Student: What is the starting design, and how does it sit?

Tutor: It is a 75-residue helical minibinder against a bacterial DUF5672 domain-containing protein.

Target: MDKIKLNNITLLALGSTQIEENLMALKYSTKNIDFGAVKFISHERPENLSENIQFEKFKDFENISYKEFSYYCIYKLIEHVETDFMLMIHPDGFVINPESWTDEFLEWDYLGAPWPIRDDAYIDPFGNHHRVGNGGFTLRSRKVLEVPHIEEIPFEVNRGTFYKHMNAGAYNEDGNICVHNRHLFEKHGVKFAPVEVAALFSHEIPTPETKLVKKPFGFHRYLPGTYPQRFNFKRHNNENK

Starting design: DEEEDEELFEEAMDNPEFIRLLMRILDLMDRFQMQFPNRELNEEERRELREVFYEMDPQQQRLVRRFVLPDYDID

Predicted structure:
């Protein structure tokens, strides 16, 4: 079977832990797709790194925690991406239906699974809700990665229901970009995908829109109903002991 | 069995209140770095998870323990 060619996209995974799970997510995501670059970003090079995966060290960090992960994803990923787009994956969020790729995804600057409609959902500084979207499997243009270097993007946000829902000190990178600081990204021409396109791209928590889509391109989180459980590395490993 | 519980979980996902509570649990798990192996929760972290978890009904609690929190003792 011929591979899909996505030469304008860097596939990347990053983290100081779950090294084998990150490498497996990269393996699944590249099975039927040739990306412009495939990168694993970490504190040290794994011994069994496949030849098609480029290793890069974290820039200016020795290791990263959750808070540093969010910071890195907002401000530092630009230093690793030479292509027009990047696709960021996780051990629990990667490509599962490569045949569901559509070039329509490239008309947008940010894609991720749509969030459900909730009265306690993230609100922006103007009191508005936004639904796109999850950062656990996400396609972003270089423009998204460049905005924090043109505009002062606050990392710490202290507003309303967002903080109560996330507790003080929670600074999820996707909420930062897509909700709290969205207006600053849009000021620089960043286009967030509509929920219908996001639902073709990725599933996390069911929404009316994702329920209309049988085979999303990727997913985030090992939850029943989002993908076949046979792709859960942790459960398969435990069952094979 | 696990397949029955998967179907029950999918049914629970039709409930907007369950989704709201589940999303709060997932956000806390990300914040507390619970994807890292050997992560031990401190008492404050366990308390925050319990405050959300015990708003769920008993079946929802059982399903969340099985599919979302199988490796953690939050009590």
């Amino acid at each position: 079977m011929d591979k899909i060619k996505l030469n304008n996209i860097t596939l990347l995974a990053l983290g100081s832990t779950q090294i084998e799970e990150n490498l497996m997510a990269l393996k699944y995501s590249t099975k039927n797709i040739d990306f412009g670059a495939v990168k694993f970003i970490s504190h040290e090079r794994p011994e069994n790194l496949s030849e098609n995966i480029q290793f890069e060290k974290f820039k200016d960090f020795e290791n990263i925690s959750y808070k540093e992960f969010s910071y890195y994803c907002i401000y530092k990923l630009i230093e690793h991406v030479e292509t027009d787009f990047m696709l960021m994956i996780h051990p629990d969020g990667f490509v599962i239906n490569p045949e569901s790729w559509t070039d329509e995804f490239l008309e947008w600057d940010y894609l991720g699974a749509p969030w459900p409609i909730r009265d306690d959902a993230y609100i922006d500084p103007f009191g508005n809700h936004h639904r796109v979207g999850n950062g656990g499997f996400t396609l972003r243009s270089r423009k998204v990665l460049e905005v924090p270097h043109i505009e002062e993007i606050p990392f710490e946000v202290n507003r309303g229901t967002f903080y109560k829902h996330m507790n003080a000190g929670a600074y999820n990178e996707d909420g930062n970009i897509c909700v709290h600081n969205r207006h600053l990204f849009e000021k620089h021409g960043v286009k967030f995908a509509p929920v219908e396109v996001a639902a073709l791209f990725s599933h996390e928590i069911p929404t009316p829109e994702t329920k209309l889509v049988k085979k999303p391109f990727g997913f985030h989180r090992y939850l029943p109903g989002t993908y076949p459980q046979r792709f859960n590395f942790k459960r398969h490993n435990n069952e094979n002991k | 069995d696990e397949e029955e519980d998967e179907e029950l979980f999918e049914e629970a996902m039709d409930n907007p209140e369950f989704i709201r509570l589940l999303m709060r649990i997932l956000d806390l798990m990300d914040r507390f770095q619970m994807q890292f192996p050997n992560r031990e929760l401190n008492e404050e972290e366990r308390r925050e998870l319990r405050e959300v978890f015990y708003e769920m009904d008993p079946q929802q609690q059982r399903l969340v323990r099985r599919f979302v929190l199988p490796d953690y003792d939050i009590d």

All structures and binding outcomes here come from computation, not measurement. Binder helices 1 and 4 meet target P224, while helix 2 runs past target I205 and R221 toward Y66 and T17. Binder D14 and D30 form salt bridges with target K211 and R221, respectively.

Student: What does E6S+I19Q+F67S do to the binder?

Tutor: Computed binding goes down. Binder I19 packs against target P116 and I205, whereas glutamine only grazes that area. S6 gains a hydrogen bond to target G225's backbone, and S67 still meets target P224, but losing nonpolar surface probably costs more.

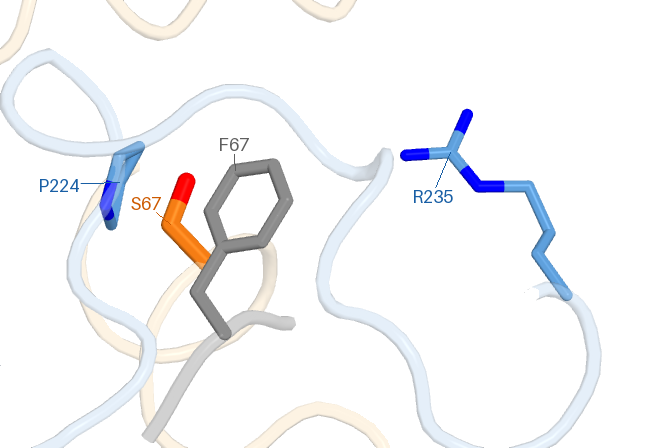
F67S beside target P224 and R235, with the old side chain gray, the new one orange and target residues blue. The close-ups each come from a single predicted structure, whose polar contacts are dashed; some don't hold up in repeat predictions, and the text doesn't count them.

Student: And F9K+D30I+F67G?

Tutor: It is predicted to weaken binding sharply, leaving no reliable pose. The mutations remove two aromatic rings from target P224 and the acid paired with target R221; any of these losses could matter.

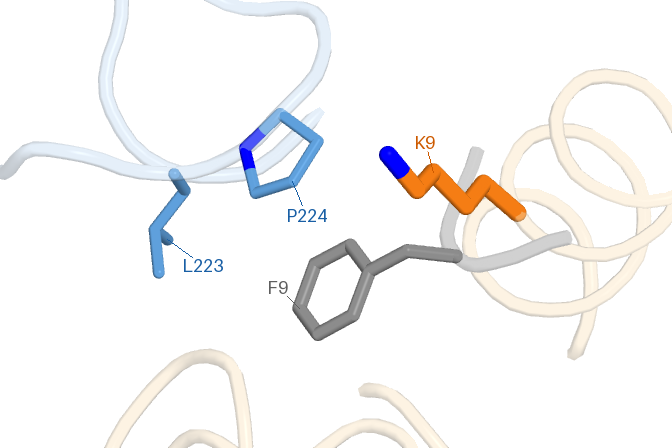
F9K laid onto the parent's pose, near target L223 and P224.

Student: What about R24Q+R31I?

Tutor: Computed binding goes up, making this the parent sequence. Binder Q24 keeps the contact with target H165. Position 31 trades a hydrogen bond to target A168's backbone for packing against target Y66, A168 and A170, which plausibly suit a nonpolar side chain.

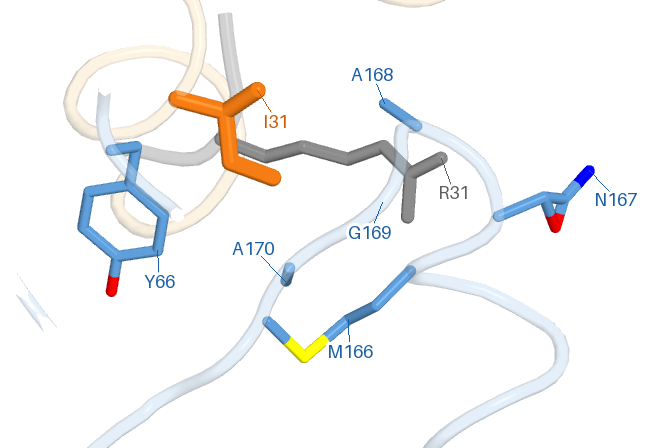
R31I with target Y66, M166, A168 and A170.

Student: How does Q33K+Q35E+P37G fare?

Tutor: It is expected to enhance affinity and is carried forward. The pose shifts, and two glancing contacts become closer: binder K33 packs against target Q18 and hydrogen-bonds through its backbone to target T17, while E35 meets target S65 and Y66, bonding to the latter's backbone. Flexible G37 may let the helix end settle.

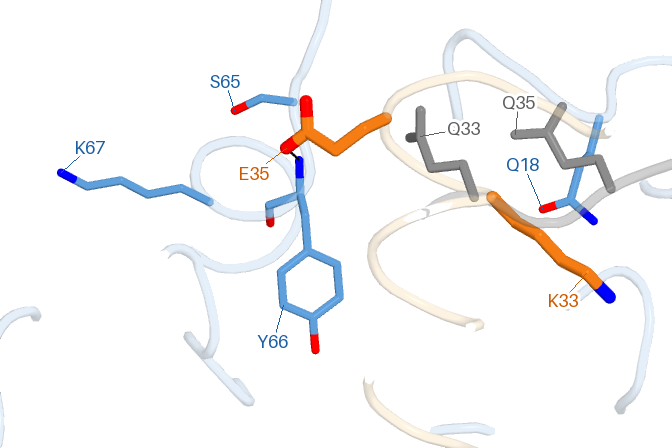
Q35E and Q33K near target Q18, S65 and Y66, with the old binder laid onto the new pose.

Student: What happens with E2Q+F9Y+F67I?

Tutor: Computed binding falls steeply. Binder Y9 and I67 still reach target P224, but position 9 loses target L223, and binder E6 and E10 lose their holds on target P224 and G225. Position 2 has no lasting contact either way, so the altered rings are likelier causes.

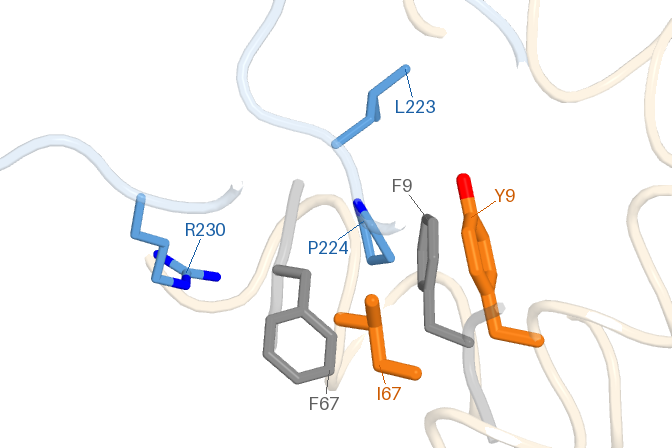
F67I and F9Y around target L223 and P224.

Student: And E10M+L26A+I31V?

Tutor: It is expected to reduce affinity greatly, and no dependable pose emerges. In the parent, binder E10 bonds to target G225, L26 lies against target R221 and L223, and I31 against target Y66 and M166. Shrinking both hydrophobic side chains may leave gaps.

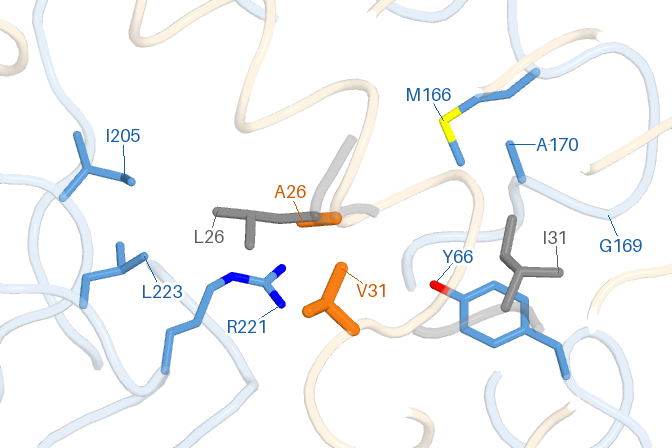
L26A and I31V laid onto the parent's pose, near target Y66, M166, R221 and L223.

Student: What comes of E10V+M34I+F36N?

Tutor: This is predicted to strengthen binding and becomes the parent sequence. Binder V10 gives up the bond to target G225 and packs on target P224, a natural partner for valine. I34 keeps methionine's contacts with target T17, Y66 and F69, and N36 sheds a ring that only brushed the target. No mutation can take sole credit.

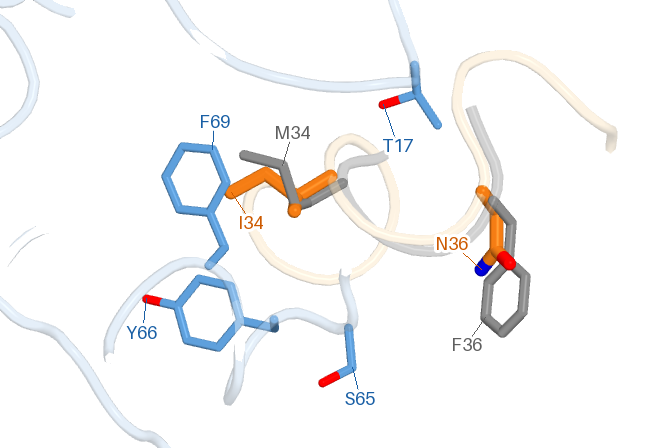
M34I and F36N beside target T17, S65, Y66 and F69.

Student: How about D27G+P70F?

Tutor: Computed binding drops a long way. Binder G27 loses most of aspartate's contact with target M166, and F70 newly reaches target K234. The pose shifts, breaking binder K33's backbone bond to target T17 and Q24's contact with target H165. That rearrangement may matter more than either local change.

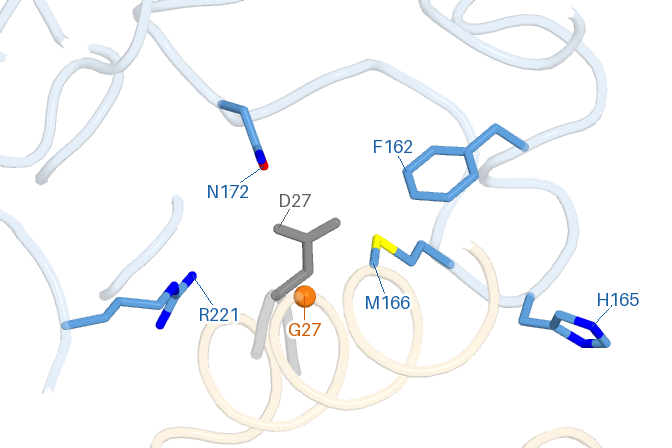
D27G near target H165, M166 and R221.

Student: And D27A+I34E+E48T?

Tutor: It is predicted to weaken binding substantially. Binder E34 stays against target Y66 and F69 but loses the backbone bond to target T17, and a charge probably suits that aromatic patch poorly. A27 meets target Y163 instead of M166, while position 48 stays clear.

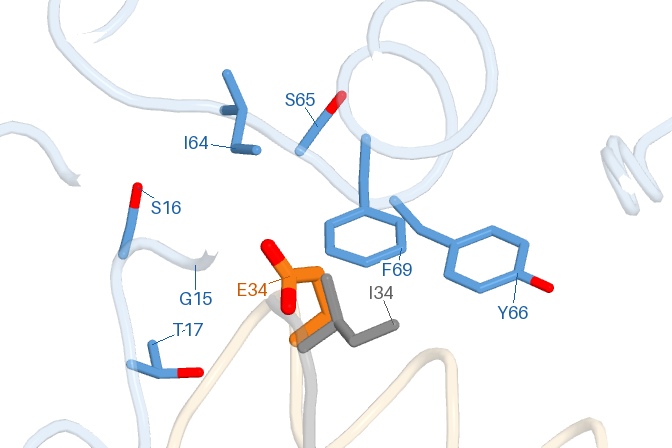
I34E with target T17, Y66 and F69.

Student: What does M13V+E48Q+P70F do?

Tutor: Computed binding holds about level, so the parent stays. Binder V13 keeps target P206 and adds I205, suggesting a smaller hydrophobe suffices. Q48 and F70 make no lasting contact, so P70F is not always costly.

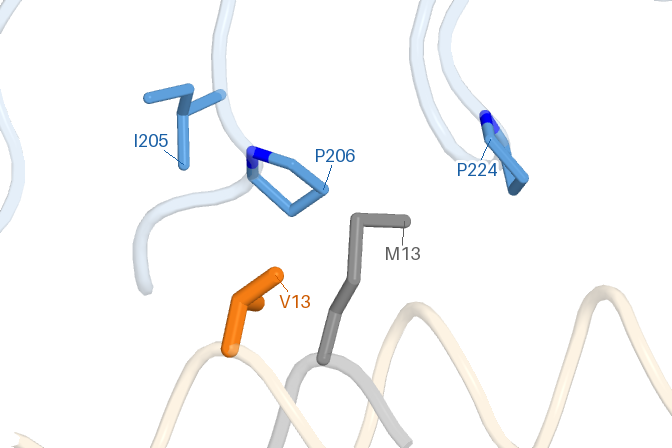
M13V beside target I205 and P206.

Student: What about F9Y+L22R+L26A?

Tutor: It is expected to reduce affinity. Binder position 22 goes from skimming target I205 to placing a positive charge near target R221, which likely repels it. A26 still touches that arginine and adds a backbone bond, but offers less surface. Y9 keeps both target L223 and P224 here.

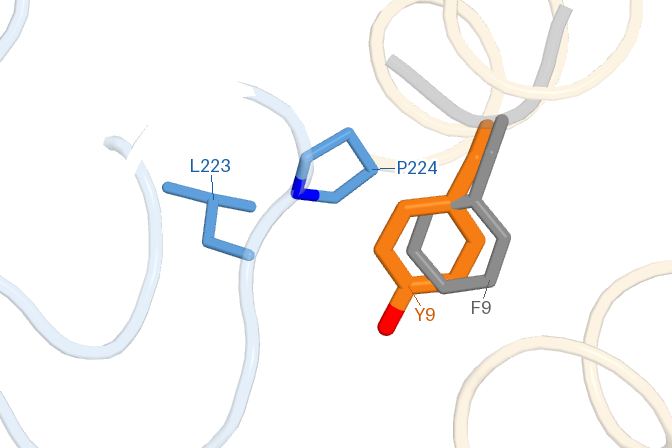
F9Y against target L223 and P224.

Student: And M13V+D27G+R47Q?

Tutor: Predicted binding is essentially unchanged. Binder V13 holds target P206, G27 only brushes target M166, and position 47 stays off the interface. Aspartate's contact at 27 looks dispensable.

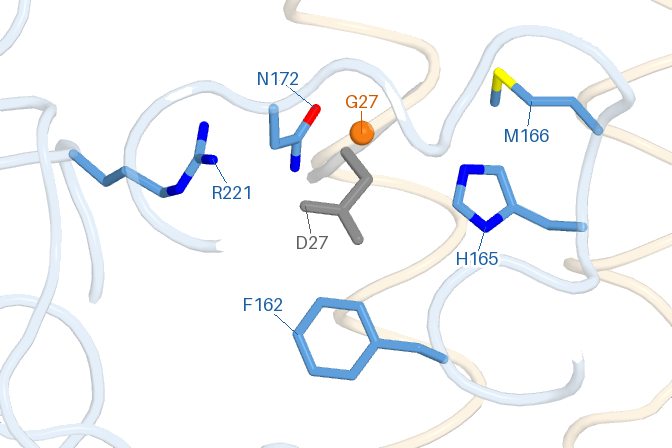
D27G with target F162, H165 and M166.

Student: How does D27T+L28S+K33L turn out?

Tutor: Computed binding goes down sharply, and the contacts don't explain why. Binder T27 still meets target M166, L33 keeps target T17 and Q18, and position 28 is marginal before and after. Serine and threonine may destabilize helix 2, though the tolerated glycine makes that uncertain.

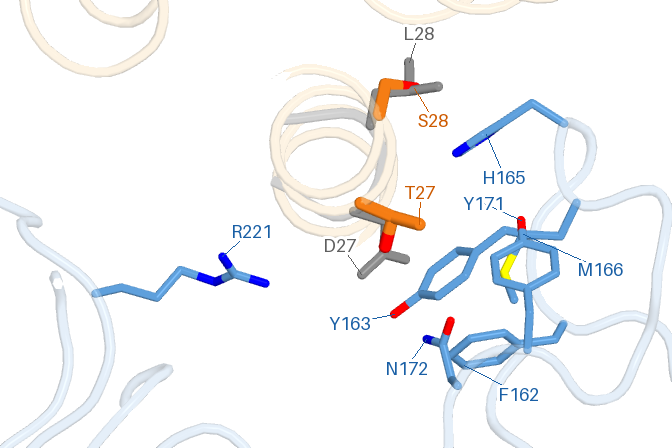
D27T and L28S near target H165 and M166.

Student: What happens with D1S+D27G?

Tutor: Expected affinity stays about the same. Binder position 1 remains free, and G27 only skims target Y163 and M166. Since D27G and P70F are each tolerated in other designs, their joint drop may reflect the combination.

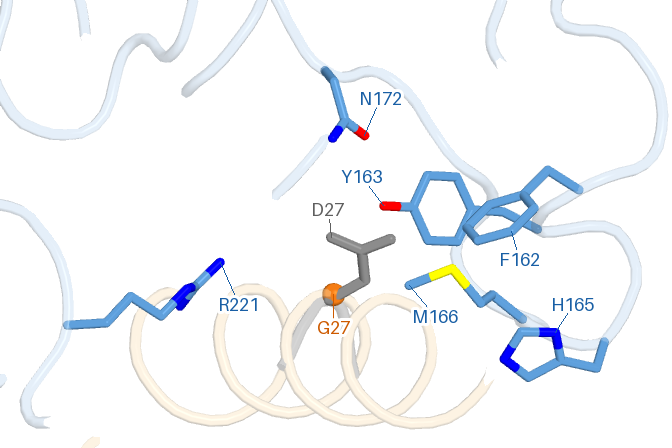
D27G beside target Y163 and M166.

Student: And R20K+I31L+G37L?

Tutor: It is predicted to weaken binding. Binder K20 keeps target D120 and adds a salt bridge to D119, and L31 still meets target Y66. But L37 sits by target K234 rather than T17 and Q18, binder K33 loses target Q18, and I34 loses its bond to target T17. Replacing glycine may disturb the helix end.

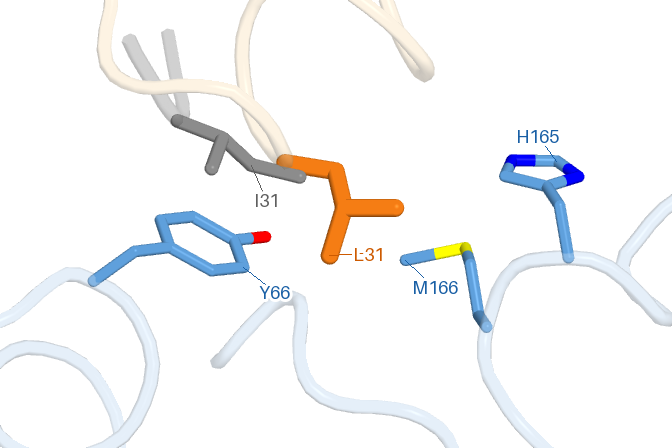
I31L near target Y66, H165 and M166.

Student: Which design is best overall?

Tutor: The one combining R24Q+R31I, Q33K+Q35E+P37G and E10V+M34I+F36N. It has a confidently modelled interface and far stronger predicted binding than the start.

Final design: DEEEDEELFVEAMDNPEFIRLLMQILDLMDIFKIENGNRELNEEERRELREVFYEMDPQQQRLVRRFVLPDYDID

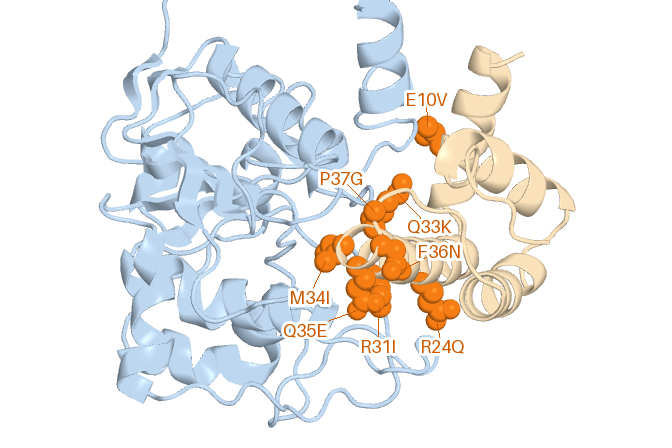
The final complex, with the target pale blue, the binder pale orange and side chains that differ from the start as orange spheres.

Student: So what does this target want from a binder?

Tutor: Though the mutations come in groups, the predictions favor two nonpolar patches. Binder F9, V10 and F67 cover target P224, and binder I31 and I34 lie against target Y66, with I34 also reaching F69. Between them, they favor hydrophobes at binder 13, 19, 23 and 26, and retain acids at 14 and 30 for target K211 and R221. Binder K33, E35 and G37 suit the end of helix 2, with backbone bonds from 33 and 34 to target T17. Position 27 tolerates glycine in some settings.

The predictions discourage replacing the phenylalanines at binder 9 and 67, shrinking L26, putting charge at 34, or placing a positive side chain beside target R221.